Swaps in an 82-residue minibinder against the tRNA pseudouridine synthase B of Eubacteriales

The most distinctive residue of this site is an aspartate, the catalytic residue of an enzyme that converts a uridine in tRNA to pseudouridine. The minibinder was modelled over the loop that carries it and over the surfaces on either side. Every pose and every outcome below is a model's estimate of binding; nothing was measured.

Target sequence: MINGVINVYKEPGFTSHDVVAKLRGILKQKKIGHMGTLDPNAVGVLPVCLGKATKLCDILSEKDKTYNATLLLGLDTDTQDTSGEVISKADTDSIMELSEDKVFETIKSYIGDYDQIPPMFSAIKIGGEKLYNLARRGEVIERPARHCRIIDITVTKMELPRVDLHVTCSKGTYIRTLCHDIGKDLGVGGCMEKLVRTKVERFSVEDSITLKQIEEFRDNNTLEDYITPVDEMLENYSKCMVSKGAEKLVYNGNIFTSGNTFLKMNHEDGQIVRVYTSEGEFIGLYKFNSEKQIYKPVKMFL
Starting binder sequence: RRFRFDDYSFFAFDLFEYILSRNIKLSSFEFDRLFDFFEDELDFDEREELYEAYDDLRENGYSDDGFKKLIRLLARILRRHR

Backbone model:
Amino acid sequence: MINGVINVYKEPGFTSHDVVAKLRGILKQKKIGHMGTLDPNAVGVLPVCLGKATKLCDILSEKDKTYNATLLLGLDTDTQDTSGEVISKADTDSIMELSEDKVFETIKSYIGDYDQIPPMFSAIKIGGEKLYNLARRGEVIERPARHCRIIDITVTKMELPRVDLHVTCSKGTYIRTLCHDIGKDLGVGGCMEKLVRTKVERFSVEDSITLKQIEEFRDNNTLEDYITPVDEMLENYSKCMVSKGAEKLVYNGNIFTSGNTFLKMNHEDGQIVRVYTSEGEFIGLYKFNSEKQIYKPVKMFL
Amino acid sequence: RRFRFDDYSFFAFDLFEYILSRNIKLSSFEFDRLFDFFEDELDFDEREELYEAYDDLRENGYSDDGFKKLIRLLARILRRHR
Repeated sequence: MINGVINVYKEPGFTSHDVVAKLRGILKQKKIGHMGTLDPNAVGVLPVCLGKATKLCDILSEKDKTYNATLLLGLDTDTQDTSGEVISKADTDSIMELSEDKVFETIKSYIGDYDQIPPMFSAIKIGGEKLYNLARRGEVIERPARHCRIIDITVTKMELPRVDLHVTCSKGTYIRTLCHDIGKDLGVGGCMEKLVRTKVERFSVEDSITLKQIEEFRDNNTLEDYITPVDEMLENYSKCMVSKGAEKLVYNGNIFTSGNTFLKMNHEDGQIVRVYTSEGEFIGLYKFNSEKQIYKPVKMFL
Repeated sequence: RRFRFDDYSFFAFDLFEYILSRNIKLSSFEFDRLFDFFEDELDFDEREELYEAYDDLRENGYSDDGFKKLIRLLARILRRHR
């Protein structure tokens, strides 16, 4: 079984789940998961957890994401991207009369705390019918905002009606809704035309590999070079090796004492450490209690 | 625990259960887009259970038993977050 995180480039036309399903066939293993959906029409970084690393998916899902997006001004759609039905379209003159300074200022004003109302109902169609037409009781319900944080936005290119954005944001941020809200504030409408996820955690789009490349690397026995080991993903925690006599304790997820460590350690109360056997096998994360001089399991990677 | 479902996540989850109770067949794209609205509220095991149940439903031709299994799974997951 292959264990670790692989930086997949998700191609257009695949769901994030489709990528996982194909990898199960390619790698001949079932224990594979991704850390958060990337829209089927979007491309870019999709970190995929393999084997024991699937316990890292929750940690990765919490991380900030970086995107390159194309904002198309003057077009408002029900999905808030160009795949949707047009709600309104501004006159070309209205768009071309926008001050570039006003566009920059409006976009920059989103840096910080930001509440979104994503287009849940209108973004999804079942059999050609919008979901809200299928809604349980047909009642109009005010949609609450979702809180998110825009860490940074830069405009990388402005050729109206198109504005290219580089956005770093918290989890759960909808870039298509950001595009919509910018267009609304500018008075001309807006939607998302293109989306590339360029970074999640340490994984950049430049270092990502396609499913086809994964097959090739599997076939030539070089795939291991593209897999980040589980314990390397946790390198912010220091190492702790247990003595040979304590190995059965940690293999069973049991508490061990400071007397069970291979070398004398000077850990602080509450410190989390990566625990290894004397042979160097990574076991999991343990938390030190200085009063009791014990290490208690936090998360096992067996 | 981080928190219970936010209002959008809860409504998306509830709408998903409604769609399934009507034996409406979701394509992989439709499932993925709806799942996106509440997946951040789920842990890895819960996400995996839902994906496996959906895959079984789809691969077995959207049987009535497949829909019931997925609906019961949704109910169990919601209880864990209440």

The aspartate is the target's D39, in a loop with T37, L38 and P40. In the starting model, binder helix 1 lay along a greasy patch of the target that included P118, M120, F121 and I141. Helix 2 crossed the D39 loop and reached I124 and Y174, while helix 3 sat near H17, G33 and D58. Each mutant below was compared with the baseline, meaning the best design up to that point, and a swap was carried forward only when its mutant replaced the baseline.

1. The first mutant combined F11D + E17D + D36P, and computed binding went down, so the starting design remained the baseline. In that baseline, F11 on helix 1 lay against the target's M120, F121 and I141, E17 had no steady contact with the target, and D36 on helix 2 touched T37 and hydrogen-bonded to Y174. The mutant's interface was not modelled with enough confidence to read its new contacts. Proline often disrupts a helix, which may have contributed, but the three swaps were never separated.

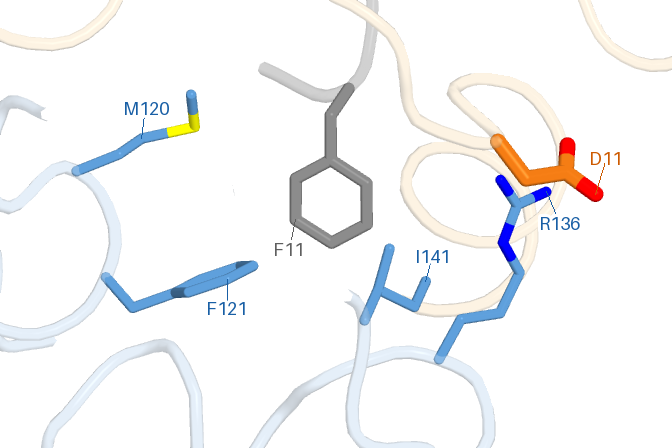
F11D, with the old side chain in gray, the new one in orange and the target's M120, F121, R136 and I141 in blue, the mutant laid onto the earlier design's pose. In every panel, a dashed line is a polar contact in that particular model; the description keeps to bonds found in a majority of the models.

2. D36M was tried alone on helix 2. Computed binding went up, and M36 entered the baseline. The old aspartate had touched the target's T37 and hydrogen-bonded to Y174. The methionine covered both T37 and D39, and the binder's backbone at this position now made the hydrogen bond to Y174. Elsewhere, the binder's Y8 gained a hydrogen bond to Y174 and E41 a salt bridge with R146, while D55 lost its packing on H17. A likely reason is that a longer, uncharged side chain suits a surface beside the acidic D39.

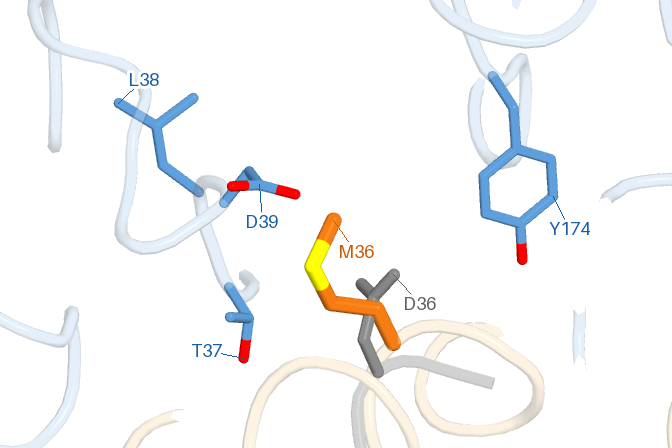
D36M beside the target's T37, L38, D39 and Y174.

3. M36E returned an acid to the same position, and computed binding went down; M36 stayed. The glutamate formed a salt bridge with the target's R176, but its negative charge also sat close to that of D39, and the methionine's packing on T37 and D39 was gone. The binder's D6 lost its salt bridge with R146, and Y8 came away from P118 and M120. Repulsion between the two acids probably outweighed the new salt bridge.

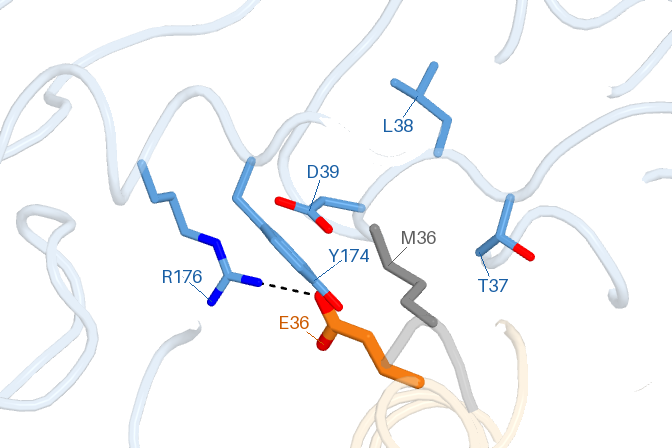
M36E beside the target's T37, L38, D39, Y174 and R176.

4. With E30F, also on helix 2, computed binding went down sharply, and the baseline kept E30. Both the glutamate and the phenylalanine rested on the target's I124, so the local contact hardly changed. The whole pose moved, however: Y8 lost its hydrogen bond to Y174, S9 its hydrogen bond to R146, and L34 its packing on I124. New contacts from F37 to P118 and from R58 to D18 did not make up for this. The bulk of the ring may have been hard to fit without displacing the binder.

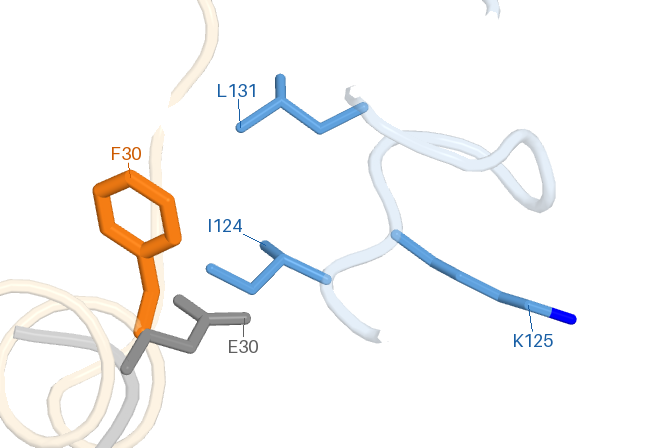
E30F beside the target's I124, K125 and L131.

5. F11E left computed binding essentially level, and F11 was retained. The phenylalanine had spanned the target's M120, F121, I141 and P144, whereas the glutamate kept only I141. Nearby, Y8 picked up R143 and A12 picked up F121, but Y8 lost its hydrogen bond to Y174 and F37 its contact with M120. An acid would be expected to suit this greasy patch poorly, and the contacts do not explain why the swap cost so little.

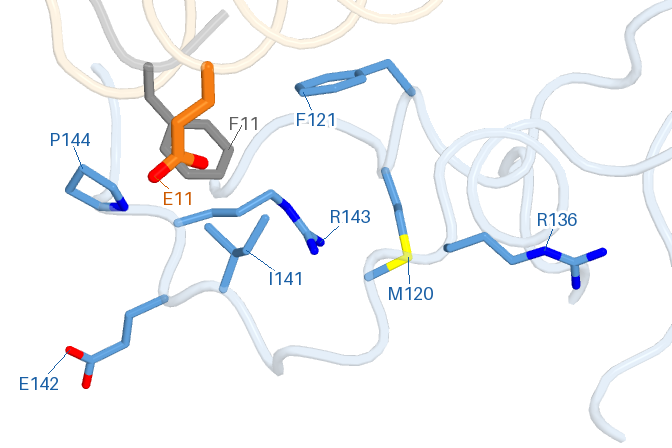
F11E beside the target's M120, F121, R136, I141, E142, R143 and P144.

6. Next came Y8H on helix 1. Computed binding went up, and H8 joined M36 in the baseline. Histidine kept most of what tyrosine had done, packing on the target's P118, M120, R146 and Y174 and hydrogen-bonding to Y174, though it gave up P144. F37 gained P118, while S9 and E41 both lost their links to R146. A smaller ring that is still aromatic and polar may fit this mixed pocket better, but the contact changes alone do not account for the gain.

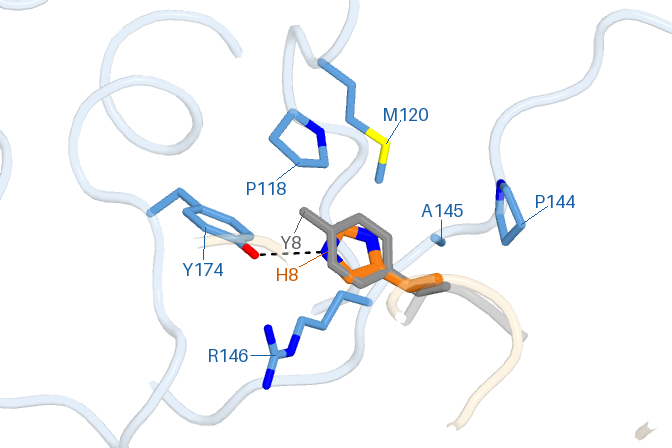
Y8H beside the target's P118, M120, P144, A145, R146 and Y174.

7. F37G removed an entire side chain from helix 2, yet computed binding held steady, and F37 stayed in the baseline. The phenylalanine had packed on the target's P118, M120 and Y174. With glycine, only a hydrogen bond from the binder's backbone to R146 remained at this position. H8 exchanged its hydrogen bond to Y174 for one to R146, and A12 lost M120. The new polar contacts may have offset the lost packing in part, but the contacts do not fully explain the result.

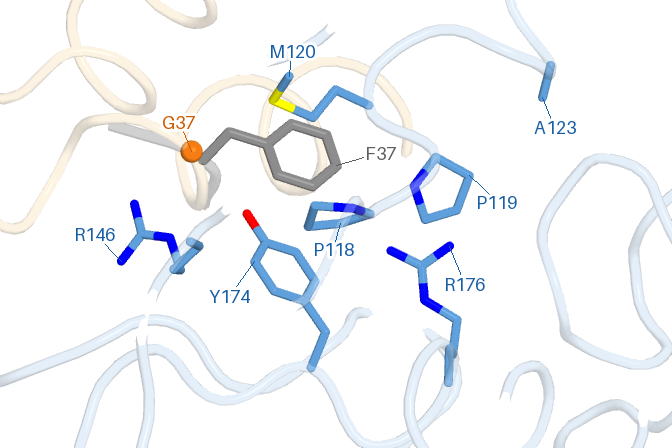
F37G beside the target's P118, P119, M120, A123, R146, Y174 and R176.

8. R33Y produced no real change in computed binding, and R33 was kept. The arginine had made salt bridges with the target's D39 and D81 and packed on P40 and A123, although its positive charge also lay near that of R176. The tyrosine instead hydrogen-bonded to the backbone of P119 and packed on M120 and I124. Greasy contacts, and relief from the clash of charge with R176, probably balanced the lost salt bridges.

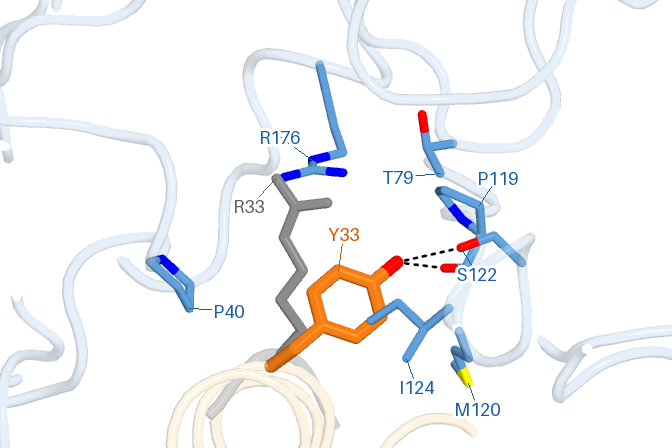
R33Y beside the target's P40, T79, P119, M120, S122, I124 and R176.

9. E39Q altered little more than charge, but computed binding went down, so E39 remained. Both side chains hydrogen-bonded to the target's T37, to its backbone as well as its side chain, and both packed against it; only the glutamate also touched G36. Since the two residues are nearly the same size, the loss suggests that the negative charge itself is useful here.

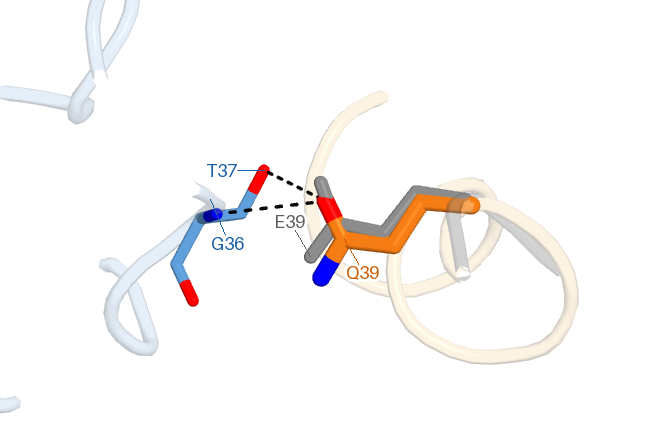
E39Q beside the target's G36 and T37.

10. E30R reversed the charge at position 30 and left computed binding about where it was; E30 stayed. The glutamate had packed on the target's I124 and hydrogen-bonded to the backbone of K125. The arginine hydrogen-bonded to the backbone of A123 instead. S9 regained R146 and R33 touched R176, while L26 came off I124. One polar contact seems to have stood in for another.

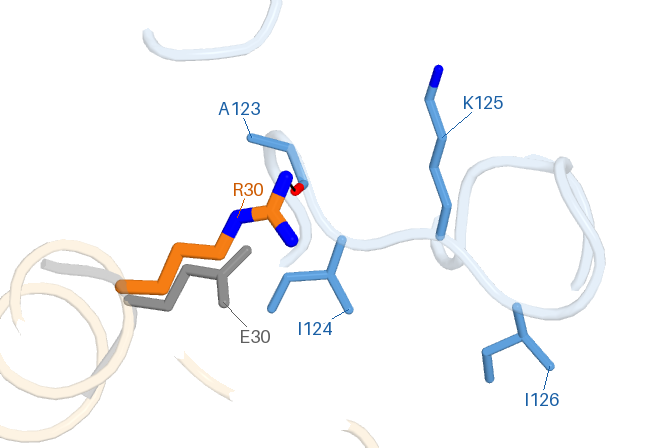
E30R beside the target's A123, I124, K125 and I126.

11. This mutant joined I24V + D32E + Y51F, and computed binding went up; all three swaps entered the baseline beside M36 and H8. In the loop after helix 1, I24 had made no steady contact, and V24 only grazed the target's I124, K125 and I126. On helix 2, D32 had touched T15 and T37, whereas E32 also covered S16 and P40 and hydrogen-bonded to the backbone of S16 and H17. On helix 3, F51 kept the packing on H17 but lost the tyrosine's hydrogen bond to T37. The longer acid at position 32 showed the clearest new contacts, so it may have helped most, but no mutant isolated it.

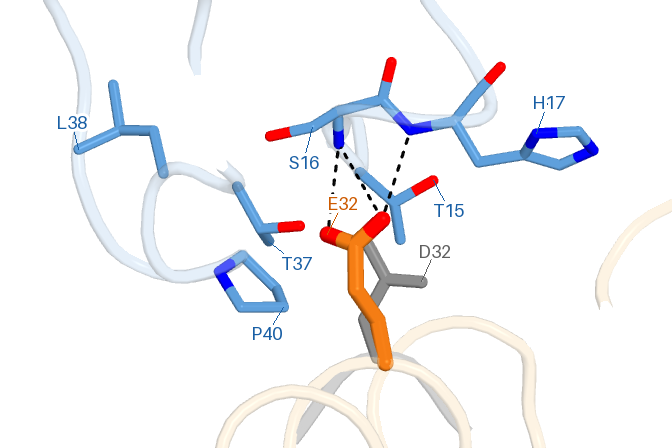
D32E beside the target's T15, S16, H17, T37, L38 and P40.

12. R22N + E30Q + E52D made no meaningful difference to computed binding, and none of the three was adopted. N22 still lay against the target's I126, as R22 had. Q30 stayed on I124 and added a hydrogen bond to the backbone of A123. E52 had only brushed K30, and D52 lost even that, while L26 again left I124. These are small changes in mostly peripheral contacts, which fits the flat result.

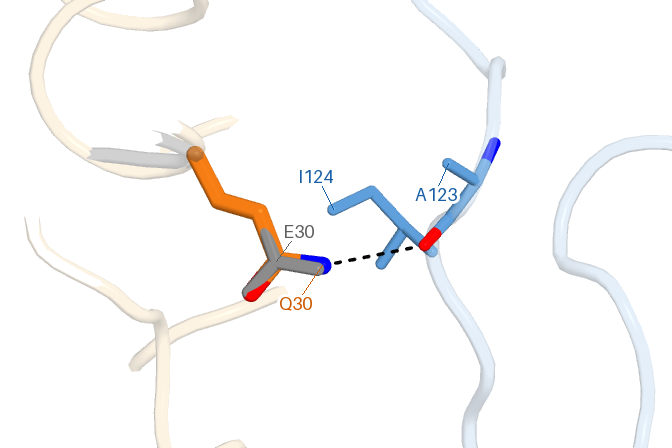
E30Q beside the target's A123 and I124.

13. D7G + F29L + F51H were made together, and computed binding went down by a large margin; the baseline was unchanged. F29 on helix 2 had packed on the target's G13, F14, T15 and P40, but L29 held only P40. G7 scarcely reached P144, where D7 had packed, and H51 still covered H17. H8 lost its hydrogen bond to the backbone of P144, and E32 lost S16. The smaller side chain at position 29 shed the most contacts, though the blame cannot be assigned to one swap.

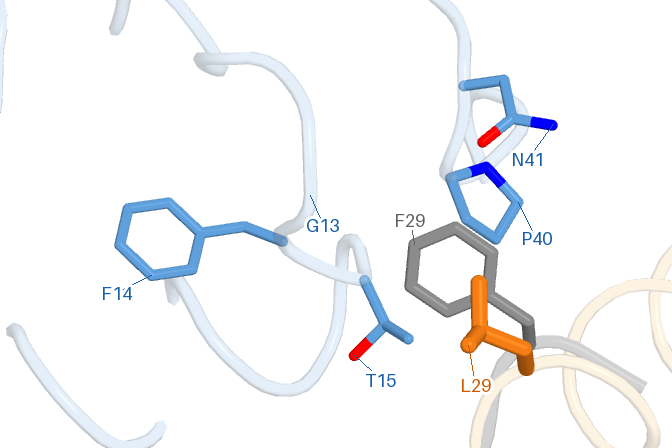
F29L beside the target's G13, F14, T15, P40 and N41.

14. F35Y had no appreciable effect on computed binding, and F35 stayed. Phenylalanine and tyrosine alike only skimmed the target's T37 from helix 2. With so little contact in either case, an added hydroxyl had little to act on.

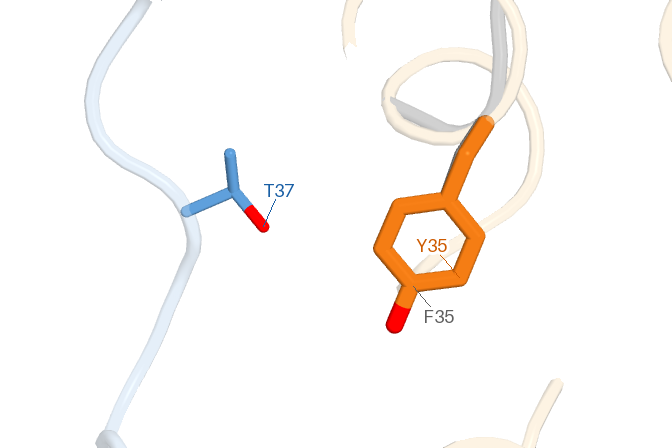
F35Y beside the target's T37.

15. E39Y sent computed binding down steeply, and E39 was kept again. The tyrosine packed on the target's H34, G36 and T37 and hydrogen-bonded to H34, but both hydrogen bonds to T37 disappeared. F29 lost F14 and D40 lost its salt bridge with R146, despite new links from D6 and S9 to R146 and from E32 to T15. More packing apparently did not replace a small acid at this spot.

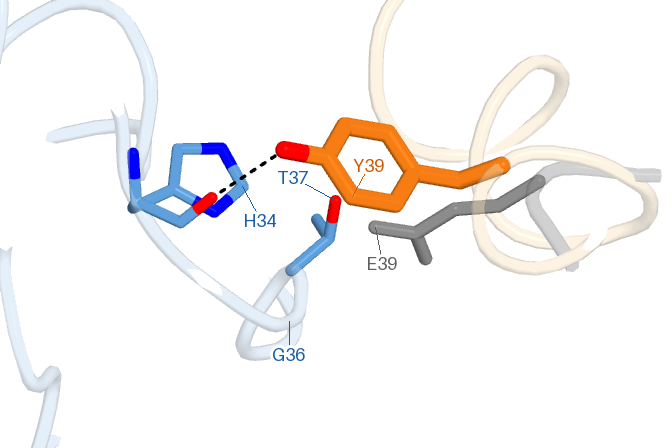
E39Y beside the target's H34, G36 and T37.

16. H8L + A12F + F37L gave a large drop in computed binding, and the baseline stood. H8 had packed across the target's P118, M120, P144, A145, R146 and Y174, with hydrogen bonds to Y174 and to the backbone of P144; L8 touched only F121. F12 found no steady contact where A12 had met M120, and L37 moved to M120, F121 and I124. The pose shifted, taking F11 from M120 and R143 to L131 and A135. Losing the polar ring at position 8 and adding bulk at position 12 may both have mattered, but they were not tested apart.

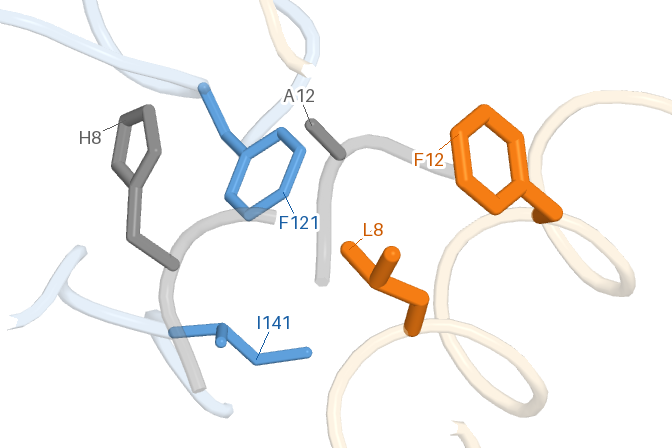
H8L and A12F beside the target's F121 and I141, with the old binder laid onto the new pose.

17. L73V changed a residue of helix 4, and computed binding was unmoved; L73 stayed. Neither side chain had a steady contact with the target, so a small trim there would be expected to matter little.

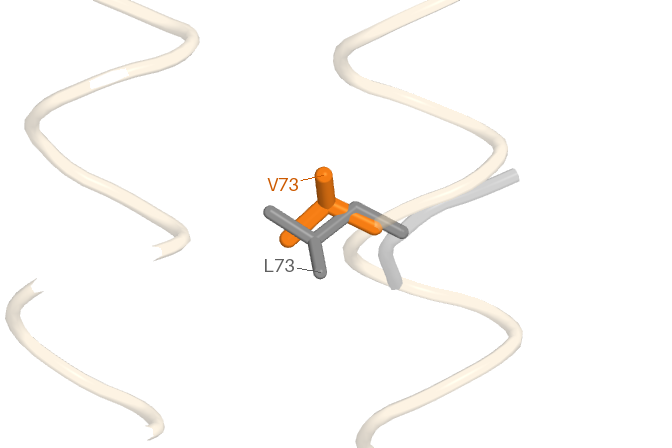
L73V, with no target residue close enough to be drawn.

The best design overall was therefore the mutant from paragraph 11, which carries Y8H, I24V, D32E, D36M and Y51F relative to the start. Its computed binding was far above that of the starting design, and its interface was modelled with confidence.

Final binder sequence: RRFRFDDHSFFAFDLFEYILSRNVKLSSFEFERLFMFFEDELDFDEREELFEAYDDLRENGYSDDGFKKLIRLLARILRRHR

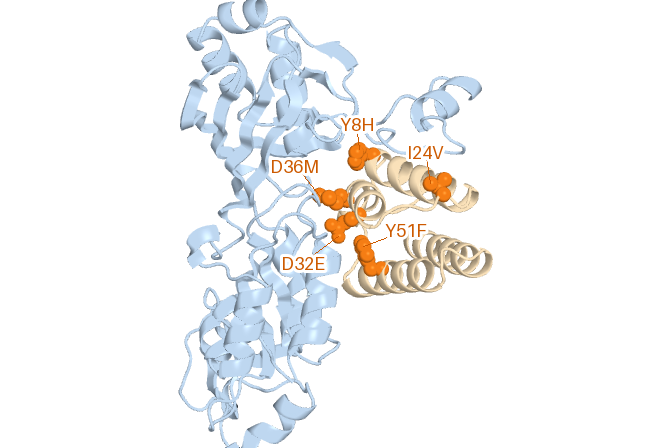
The whole final complex, with the target in pale blue, the binder in pale orange and the side chains that differ from the start as orange spheres.

What this target wants from a binder, as far as these predictions show, is a helix across the D39 loop whose charges are placed with care. At position 39 they favor glutamate, bound to the target's T37: glutamine was worse and tyrosine much worse. At position 36, beside D39, they favor a long, uncharged side chain such as methionine over either acid tested alone or at the start. At position 32, a glutamate reaching the backbone of S16 and H17 looks favorable, though it was tested only alongside other swaps.

On helix 1, position 8 favors a compact ring that is both aromatic and polar, set among P118, M120, R146 and Y174. Histidine was preferred to tyrosine, while leucine appeared only in a losing combination. A broad aromatic at position 29, against G13, F14, T15 and P40, is probably worth keeping, with the same caution.

Other positions were more forgiving. Position 30 accepted arginine, and glutamine within a combination, but not phenylalanine, so bulky aromatics are best avoided there. Position 33 took arginine or tyrosine, position 11 tolerated glutamate and position 37 tolerated glycine, so a large contact area did not always signal a sensitive residue. F44, R47 and E48 on helix 3 held G33, T54, C57, D58 and R24 in the final model, but they were never varied, and their importance remains open.